# Worked Example: Redesigning a Nanobody Against an Acyl Carrier Protein

The target is an acyl carrier protein from Bacteroidota, possibly one domain of it: MNVEQFIRRFAEQFDETPTHDFTVDTRFKENDEWSSMTALSLIAMVDESYSVRLTGDDIRQSSTIKDIYDIVSAKIPNQQA

The starting template is a nanobody, numbered sequentially from its first residue: QVQLVESGGGLVQAGGSLRLSCAASGFTISSYAGAWYRQAPGKEREWVAAIDESGSKTRYADSVKGRFTISRDNAKNTVYLQMNSLKPEDTAVYYCNVNNLLGPGGGKEYWGQGTQVTVSA

The two are predicted to dock like this:
Amino acid sequence: MNVEQFIRRFAEQFDETPTHDFTVDTRFKENDEWSSMTALSLIAMVDESYSVRLTGDDIRQSSTIKDIYDIVSAKIPNQQA
Amino acid sequence: QVQLVESGGGLVQAGGSLRLSCAASGFTISSYAGAWYRQAPGKEREWVAAIDESGSKTRYADSVKGRFTISRDNAKNTVYLQMNSLKPEDTAVYYCNVNNLLGPGGGKEYWGQGTQVTVSA
């Protein structure tokens, strides 16, 4: 799974925040746009782009984009040898 | 007993309309965001639409924009999906989902058992 593409897709769920503000270390829950809709959009994006289920509990346990990236990567069957 | 129950599915001709309902019991959905997903035979489940807790913000998959409308009635503890201009490719089992992502205890999520929608040519 390409991390740069994941970050771009992640950033797209935030309408008012510039994409260049997002990195693996970004604490997305501290962004002013973080909301239940942003969270649902993220879940929907992961489902559409990676065909895996990101849960509310996964998001609750996460602080950074890296945390979400790692969870999603672990759920993609062909990422694990 | 906590439960989501979908209803309103069925068989409809192409170009027709259906309205799906998702009624919650055993809990109150007003603090939950709502969503609809669908899964066609032999395909992976896909997201269709989402709505925030108040109903003020909505989002749709590109394949359904302009044809489907998600709504909610918190007083009736229900989320809706109005499906217009139905196509055979909309044929799927439709699942209701509610999620309390930002509430106390965060990550509470409920799924319905699904309702079949079949669109004939």

The structures and every effect on binding described here are computed by a structure prediction model; none was measured in a laboratory.

## R59Y/E109L

The first candidate changes Arg59 in CDR2 to tyrosine and Glu109 in CDR3 to leucine. The calculation disfavors it, so the template stays unchanged. In the template, binder Arg59 hydrogen-bonds to target Gln13 and Ser41 and rests against Met37 and Ser41. Binder Glu109 makes only slight contact with target Arg53. The model finds no reliable placement for the candidate, so the new side chains' contacts cannot be read. One plausible factor is that leucine removes a negative charge near the positive Arg53.

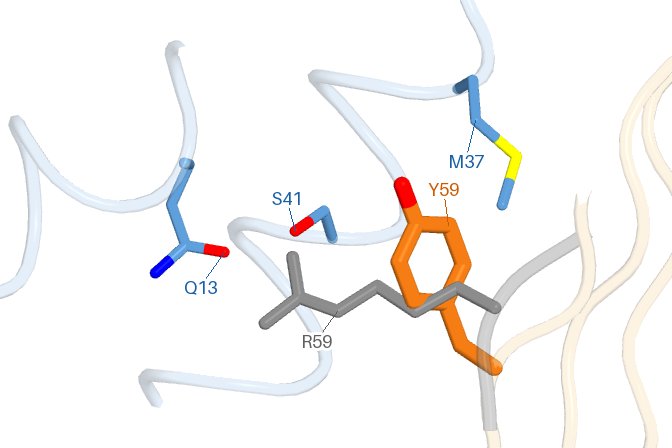
R59Y in close-up, with the old side chain gray, the new one orange, and target residues Gln13, Met37 and Ser41 blue. Throughout, dashed lines are the polar contacts of just the one model drawn; the discussion ignores those that don't recur across predictions.

## A33F/L102G

This candidate enlarges Ala33 in CDR1 to phenylalanine and trims Leu102 in CDR3 to glycine. It is expected to be a weaker binder, and neither mutation is kept. Ala33 sits against target Leu40 in the template, while Leu102 covers target Trp34, Ser35 and Ser36. No dependable pose emerges for the pair. Glycine has no side chain with which to replace leucine's contacts, which probably contributes, though the effect of the larger Phe33 cannot be separated from it.

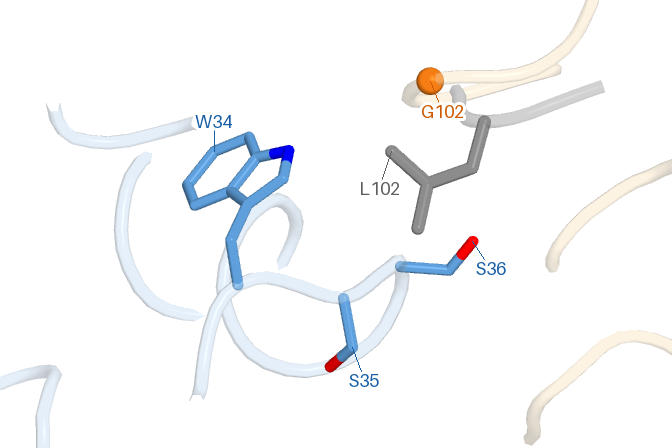
L102G in close-up, with target residues Trp34, Ser35 and Ser36.

## I51Y/K57F/R59N/G107L

Four mutations come together here: I51Y, K57F and R59N in CDR2, and G107L in CDR3. The combination is predicted to be damaging, and the template is retained. Ile51 touches target Met37 and Leu40 only lightly, Lys57 grazes Met37, and Gly107 has no lasting target contact. Arg59 is the most engaged of the four, through Gln13, Met37 and Ser41. The candidate's own arrangement is too uncertain to interpret. Asparagine is shorter than arginine and uncharged, so it may not replace those contacts.

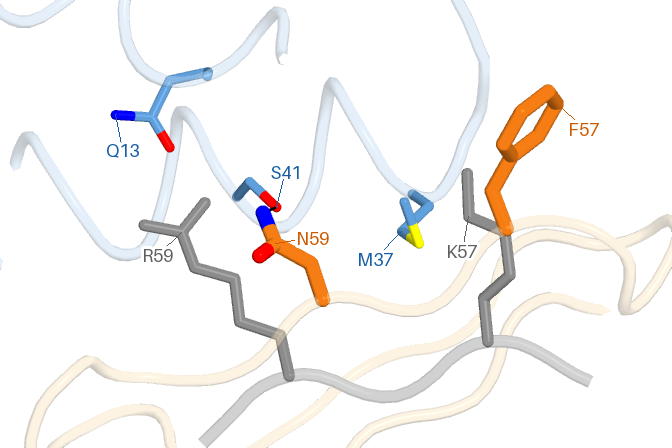
R59N and K57F in close-up, with target residues Gln13, Met37 and Ser41.

## I51L/E53D/R59V/N99D

The next candidate combines I51L, E53D and R59V in CDR2 with N99D in CDR3. It is predicted to be tolerated, with no clear change in binding, and the template is not replaced. Leu51 keeps a light touch on target Leu40. Asp53 loses Glu53's hydrogen bond to Ser36, and Val59 gives up Arg59's contacts to sit against Ala44. Asp99, by contrast, forms a salt bridge with target Arg60. Elsewhere, Trp47 no longer rests against Glu48, and binder Asp62 comes near that residue's like charge. The new salt bridge may be offset by the contacts lost.

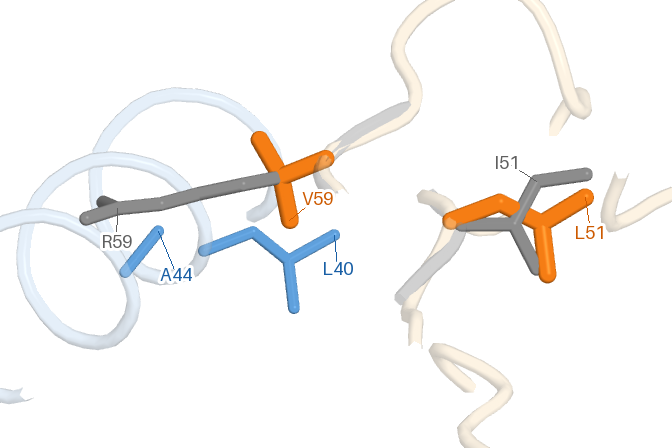
R59V and I51L in close-up, the old binder laid onto the new pose, with target residues Leu40 and Ala44.

## A50M/I51F/T58F/R59A

All four mutations in this candidate, A50M, I51F, T58F and R59A, fall in CDR2. It is disfavored by the calculation, and the template carries on as before. Ala50 lies against target Met37 and Leu40; Ile51 and Thr58 have only marginal contact in the same area. Arg59 supplies the hydrogen bonds to Gln13 and Ser41. The model does not place the candidate with confidence. Three larger side chains may crowd the surface, while alanine at 59 cannot make arginine's side-chain hydrogen bonds.

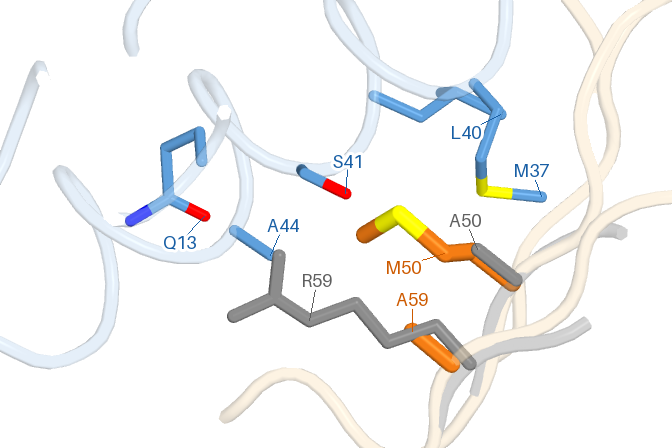
R59A and A50M in close-up, laid onto the template's pose, with target residues Gln13, Met37, Leu40, Ser41 and Ala44.

## G34S/E109D

Here Gly34 in CDR1 becomes serine and Glu109 in CDR3 becomes aspartate. The pair is predicted to be tolerated, neither helping nor hurting noticeably, and the template remains in place. Residue 34 just reaches target Leu40 before and after the change. Asp109 loses Glu109's slight contact with target Arg53, and Trp47 no longer rests against Glu48. Aspartate is shorter than glutamate but keeps its negative charge, which may explain why the substitution costs little.

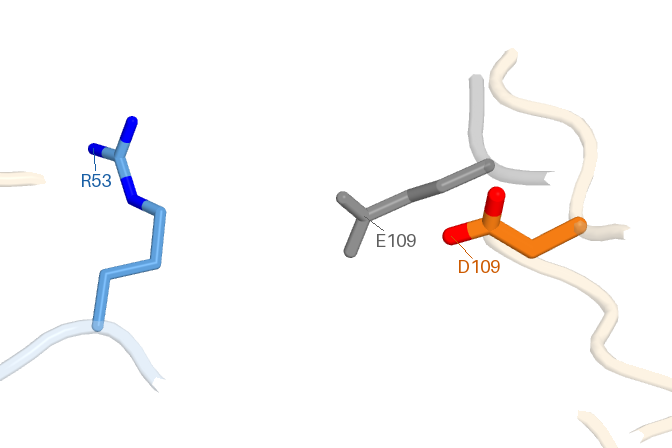
E109D in close-up, with target residue Arg53.

## K57G/L102M/G106T

This candidate joins K57G in CDR2 to L102M and G106T in CDR3. It is favored by the calculation, and all three mutations pass into the template. Gly57 retains only a faint contact with target Met37. Met102 covers the same Trp34, Ser35 and Ser36 as Leu102 did. At 106, a backbone hydrogen bond to target Arg60 gives way to side-chain contact with that same residue. Threonine offers a side chain that glycine lacks, a possible source of the gain, but the three mutations are not separated.

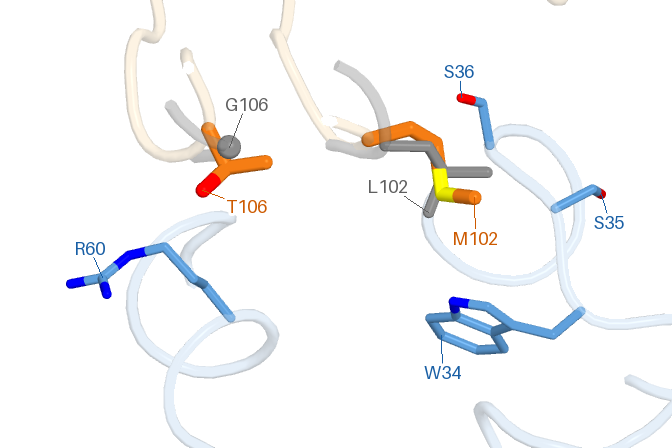
L102M and G106T in close-up, with target residues Trp34, Ser35, Ser36 and Arg60.

## E53V/T58V/G107N

Two CDR2 mutations, E53V and T58V, are paired with G107N in CDR3. The candidate is predicted to destabilize the complex severely, and the template is kept. Glu53 hydrogen-bonds to target Ser36, Thr58 brushes Met37, and Gly107 now lies at the edge of Gly56 and Asp57. What replaces these contacts is unclear, because the predicted pose is unreliable. Valine's side chain cannot form a hydrogen bond, so the loss of Glu53's link to Ser36 is a likely contributor.

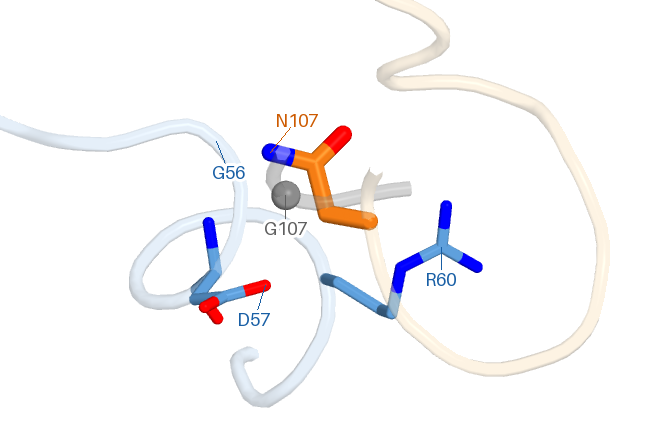
G107N in close-up, with target residues Gly56, Asp57 and Arg60.

## G34I/R59Y

Tyrosine returns at position 59 in CDR2, this time alongside G34I in CDR1. The candidate is expected to be a much weaker binder, and the template does not change. Gly34 has minimal contact with target Leu40, while Arg59 rests against Ser41 and hydrogen-bonds to it. The model offers no trustworthy arrangement for the new pair. Isoleucine is far bulkier than glycine and may not fit at position 34, but the share owed to Tyr59 remains unknown.

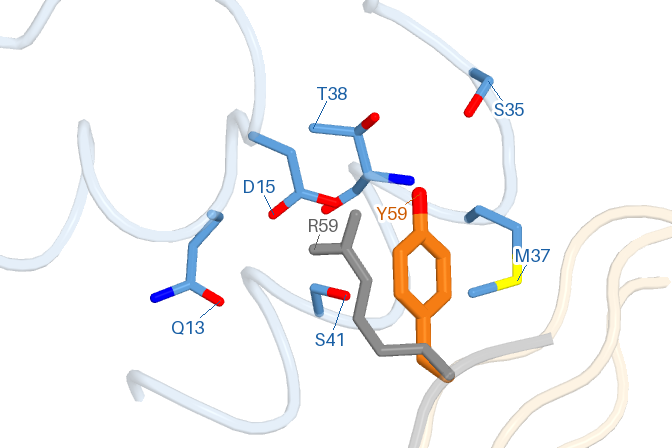
R59Y in close-up, laid onto the template's pose, with target residues including Gln13, Met37 and Ser41.

## G34K/D52E/L101K/G107S

This candidate spans all three loops: G34K in CDR1, D52E in CDR2, and L101K and G107S in CDR3. It is predicted to be highly damaging, and none of the four is adopted. Leu101 is the best-anchored residue among them, set against target Ala39, Leu40 and Ile43. Gly34, Asp52 and Gly107 each have only slight contacts. The new contacts cannot be assigned with any certainty. Lysine would bring a positive charge to a largely nonpolar patch, a reasonable explanation for at least part of the loss.

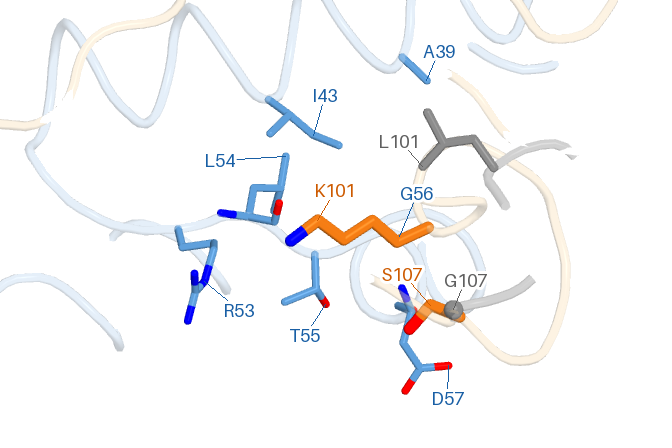
L101K and G107S in close-up, laid onto the template's pose, with target residues including Ala39, Ile43, Gly56 and Asp57.

## A33V/G107Y

Ala33 in CDR1 becomes valine, and Gly107 in CDR3 becomes tyrosine. The candidate is predicted to stabilize the complex greatly, and both mutations enter the template. Val33 keeps Ala33's place against target Leu40. Tyr107 hydrogen-bonds through its side chain to the backbone of Gly56 and lies against Gly56, Asp57 and Arg60. Nearby, Asn100 gains hydrogen bonds to Arg60, and Leu101 trades Leu40 for Gly56, while Thr106 gives up its contact with Arg60. Tyrosine's large, aromatic and polar side chain probably matters here, though Val33 arrives with it.

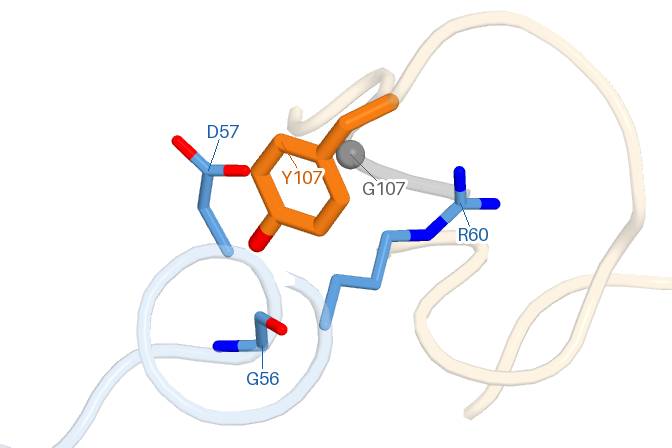
G107Y in close-up, the old binder laid onto the new pose, with target residues Gly56, Asp57 and Arg60.

## I51V/E53S/N99S/L101Y

This candidate carries I51V and E53S in CDR2 with N99S and L101Y in CDR3. The calculation strongly disfavors it, and the template is untouched. Leu101 now sits against target Ala39, Gly56 and Ile59 and makes a backbone hydrogen bond to Arg60. Glu53 hydrogen-bonds to Ser36, whereas Ile51 and Asn99 contribute little contact. The model cannot settle the candidate's position. Tyrosine is larger and more polar than leucine, so it may suit the space at 101 poorly.

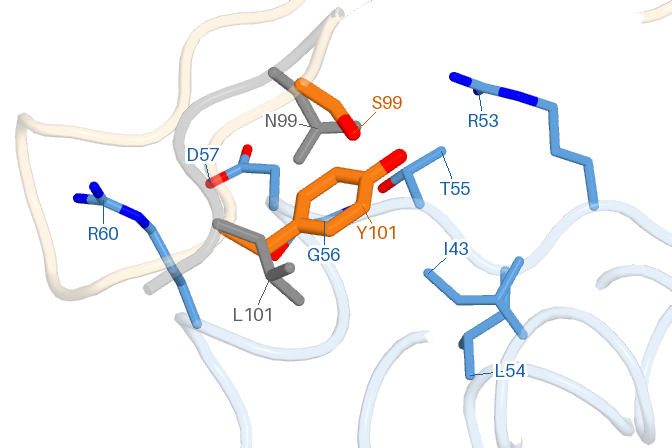
L101Y and N99S in close-up, laid onto the template's pose, with target residues including Ile43, Gly56, Asp57 and Arg60.

## G34A/R59K/G103S/G105Q

Four mutations arrive together: G34A in CDR1, R59K in CDR2, and G103S and G105Q in CDR3. The candidate is predicted to be advantageous, and the template takes on all four. Ala34, like Gly34, has no lasting target contact. Lys59 gives up Met37 but keeps Ser41 and adds Ala44. Residues 103 and 105 preserve their backbone hydrogen bonds to target Arg60. Elsewhere, Asn100 loses one hydrogen bond to Arg60, and Tyr107 loses its bond to the Gly56 backbone. These contacts do not account for the improvement.

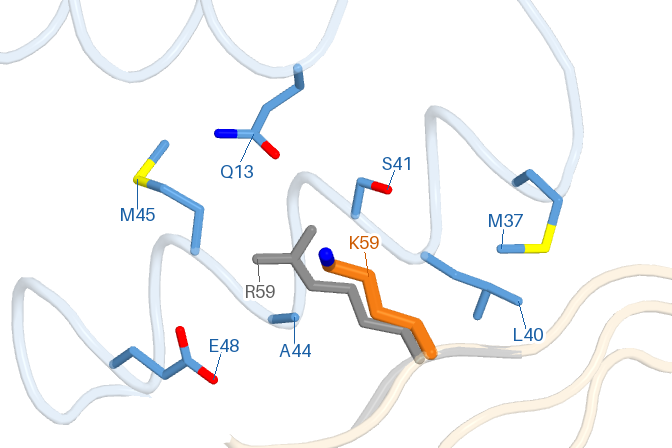
R59K in close-up, with target residues including Met37, Leu40, Ser41 and Ala44.

## K59L/P104D

Lys59 in CDR2 becomes leucine, and Pro104 in CDR3 becomes aspartate. This pair is expected to be a stronger binder, and both mutations join the template. Leu59 rests against target Leu40 and Ser41, where Lys59 met Ser41 and Ala44. Asp104 stays only lightly in touch with target Arg60, as Pro104 was. Tyr107 regains its side-chain hydrogen bond to the Gly56 backbone, while Leu101 loses its backbone bond to Arg60. Aspartate's negative charge near the positive Arg60 may help.

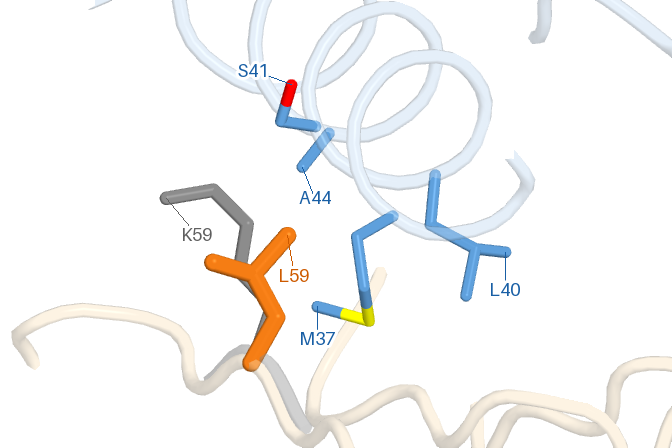
K59L in close-up, with target residues Met37, Leu40, Ser41 and Ala44.

## V33A/M102L/Y107D

This candidate combines V33A in CDR1 with M102L and Y107D in CDR3. It is predicted to be severely damaging, and the template holds. Ala33 and Leu102 reproduce the contacts of the residues they replace. Asp107, however, loses every steady contact that Tyr107 made with target Gly56, Asp57 and Arg60. Leu101 shifts from Gly56 toward Leu40 and Ile43, Tyr37 leaves Arg53, and Trp47 loses its backbone hydrogen bond to Asp47. Aspartate lacks tyrosine's aromatic bulk, which probably explains much of the decline.

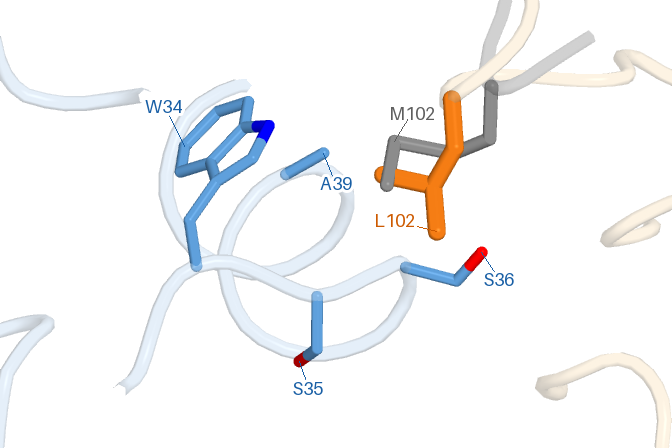
M102L in close-up, with target residues Trp34, Ser35, Ser36 and Ala39.

## E53L/T58V/T106Y

E53L and T58V in CDR2 are joined by T106Y in CDR3. The complex is predicted to be strongly destabilized, and the template stands. Leu53 only skims target Ser36, without Glu53's hydrogen bond. Val58 and Tyr106 match the slight contacts of their predecessors with Met37 and Arg60. Further losses appear at Asp52, which leaves Met37, and at Asn100 and Leu101, which each lose a contact with Arg60. Leucine's nonpolar side chain cannot hydrogen-bond to Ser36, one likely cause among several.

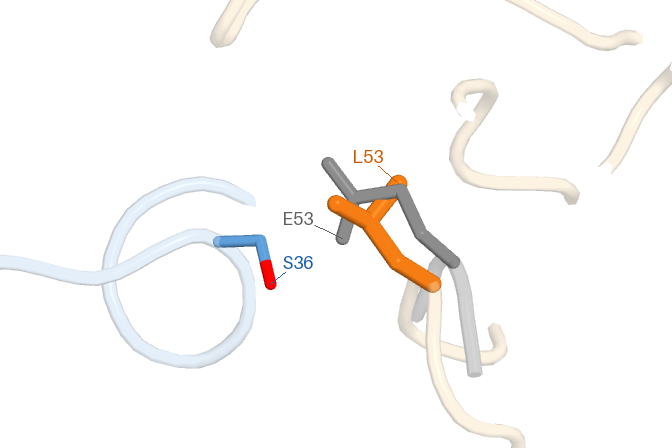
E53L in close-up, with target residue Ser36.

## V33L/L59E/D104R

This candidate places V33L in CDR1, L59E in CDR2 and D104R in CDR3. The calculation disfavors it heavily, and the template is kept. Leu33 still meets target Leu40. Glu59 keeps Leu40 and Ser41, adds Met37, and hydrogen-bonds to Ser41, so its contacts alone would not suggest a loss. Arg104 has no steady target contact. Leu101 regains a backbone hydrogen bond to Arg60, but Trp47 loses its own to Asp47. Arginine at 104 would put a positive charge near target Arg60, which may be unfavorable.

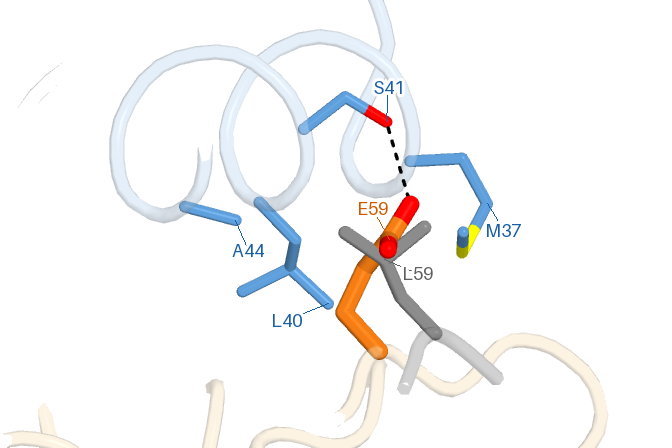
L59E in close-up, with target residues Met37, Leu40, Ser41 and Ala44.

## The Final Sequence

The best design overall is the template formed with K59L/P104D. It is predicted to bind far better than the starting nanobody, and its modelled interface is confident. It carries A33V, G34A, K57G, R59L, L102M, G103S, P104D, G105Q, G106T and G107Y: QVQLVESGGGLVQAGGSLRLSCAASGFTISSYVAAWYRQAPGKEREWVAAIDESGSGTLYADSVKGRFTISRDNAKNTVYLQMNSLKPEDTAVYYCNVNNLMSDQTYKEYWGQGTQVTVSA

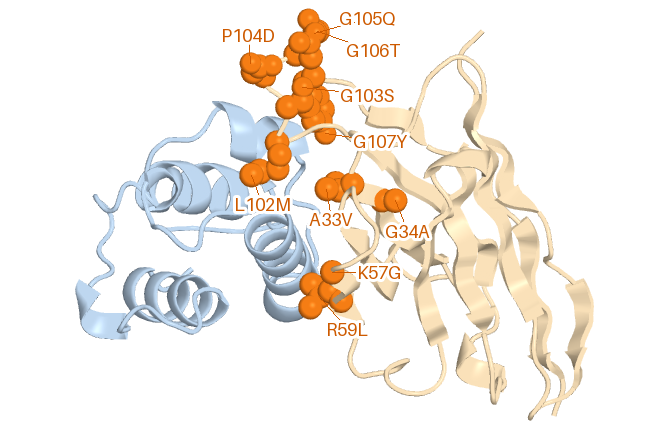
The whole final complex, target pale blue and binder pale orange, with side chains that differ from the start shown as orange spheres.

## What This Target Wants from a Binder

Every candidate combines mutations, so these lessons describe what the predictions favor, not proven effects of single residues.

The clearest preference is at position 107, beside target Gly56, Asp57 and Arg60. Tyrosine, large, aromatic and able to hydrogen-bond, appears in the greatest gain; leucine, asparagine, serine and aspartate all appear in losses. At 101, the predictions favor keeping nonpolar leucine near Ala39 and Gly56, and avoiding lysine or tyrosine. At 102, a flexible nonpolar side chain, leucine or methionine, covers Trp34, Ser35 and Ser36; glycine is best avoided.

In CDR2, Glu53 deserves protection for its hydrogen bond to Ser36. Aspartate is tolerated in one combination, but valine, serine and leucine all accompany large losses. Position 59 is harder to read: arginine, lysine and leucine all occur in successful templates, and leucine is the final choice, against Leu40 and Ser41. Tyrosine, asparagine, alanine and glutamate there accompany losses, while valine is neutral.

At 33, small, nonpolar valine against Leu40 is favored, with the larger phenylalanine and leucine appearing only in losing combinations. Position 34 seems to prefer a small residue over isoleucine or lysine. Near the target's arginines, negative charge looks safer: Glu109 forms a salt bridge with Arg53 in the final model, and Asp104 lies close to Arg60. The backbone hydrogen bonds from 100, 103 and 105 to Arg60 complete the modelled CDR3 contact and are worth preserving.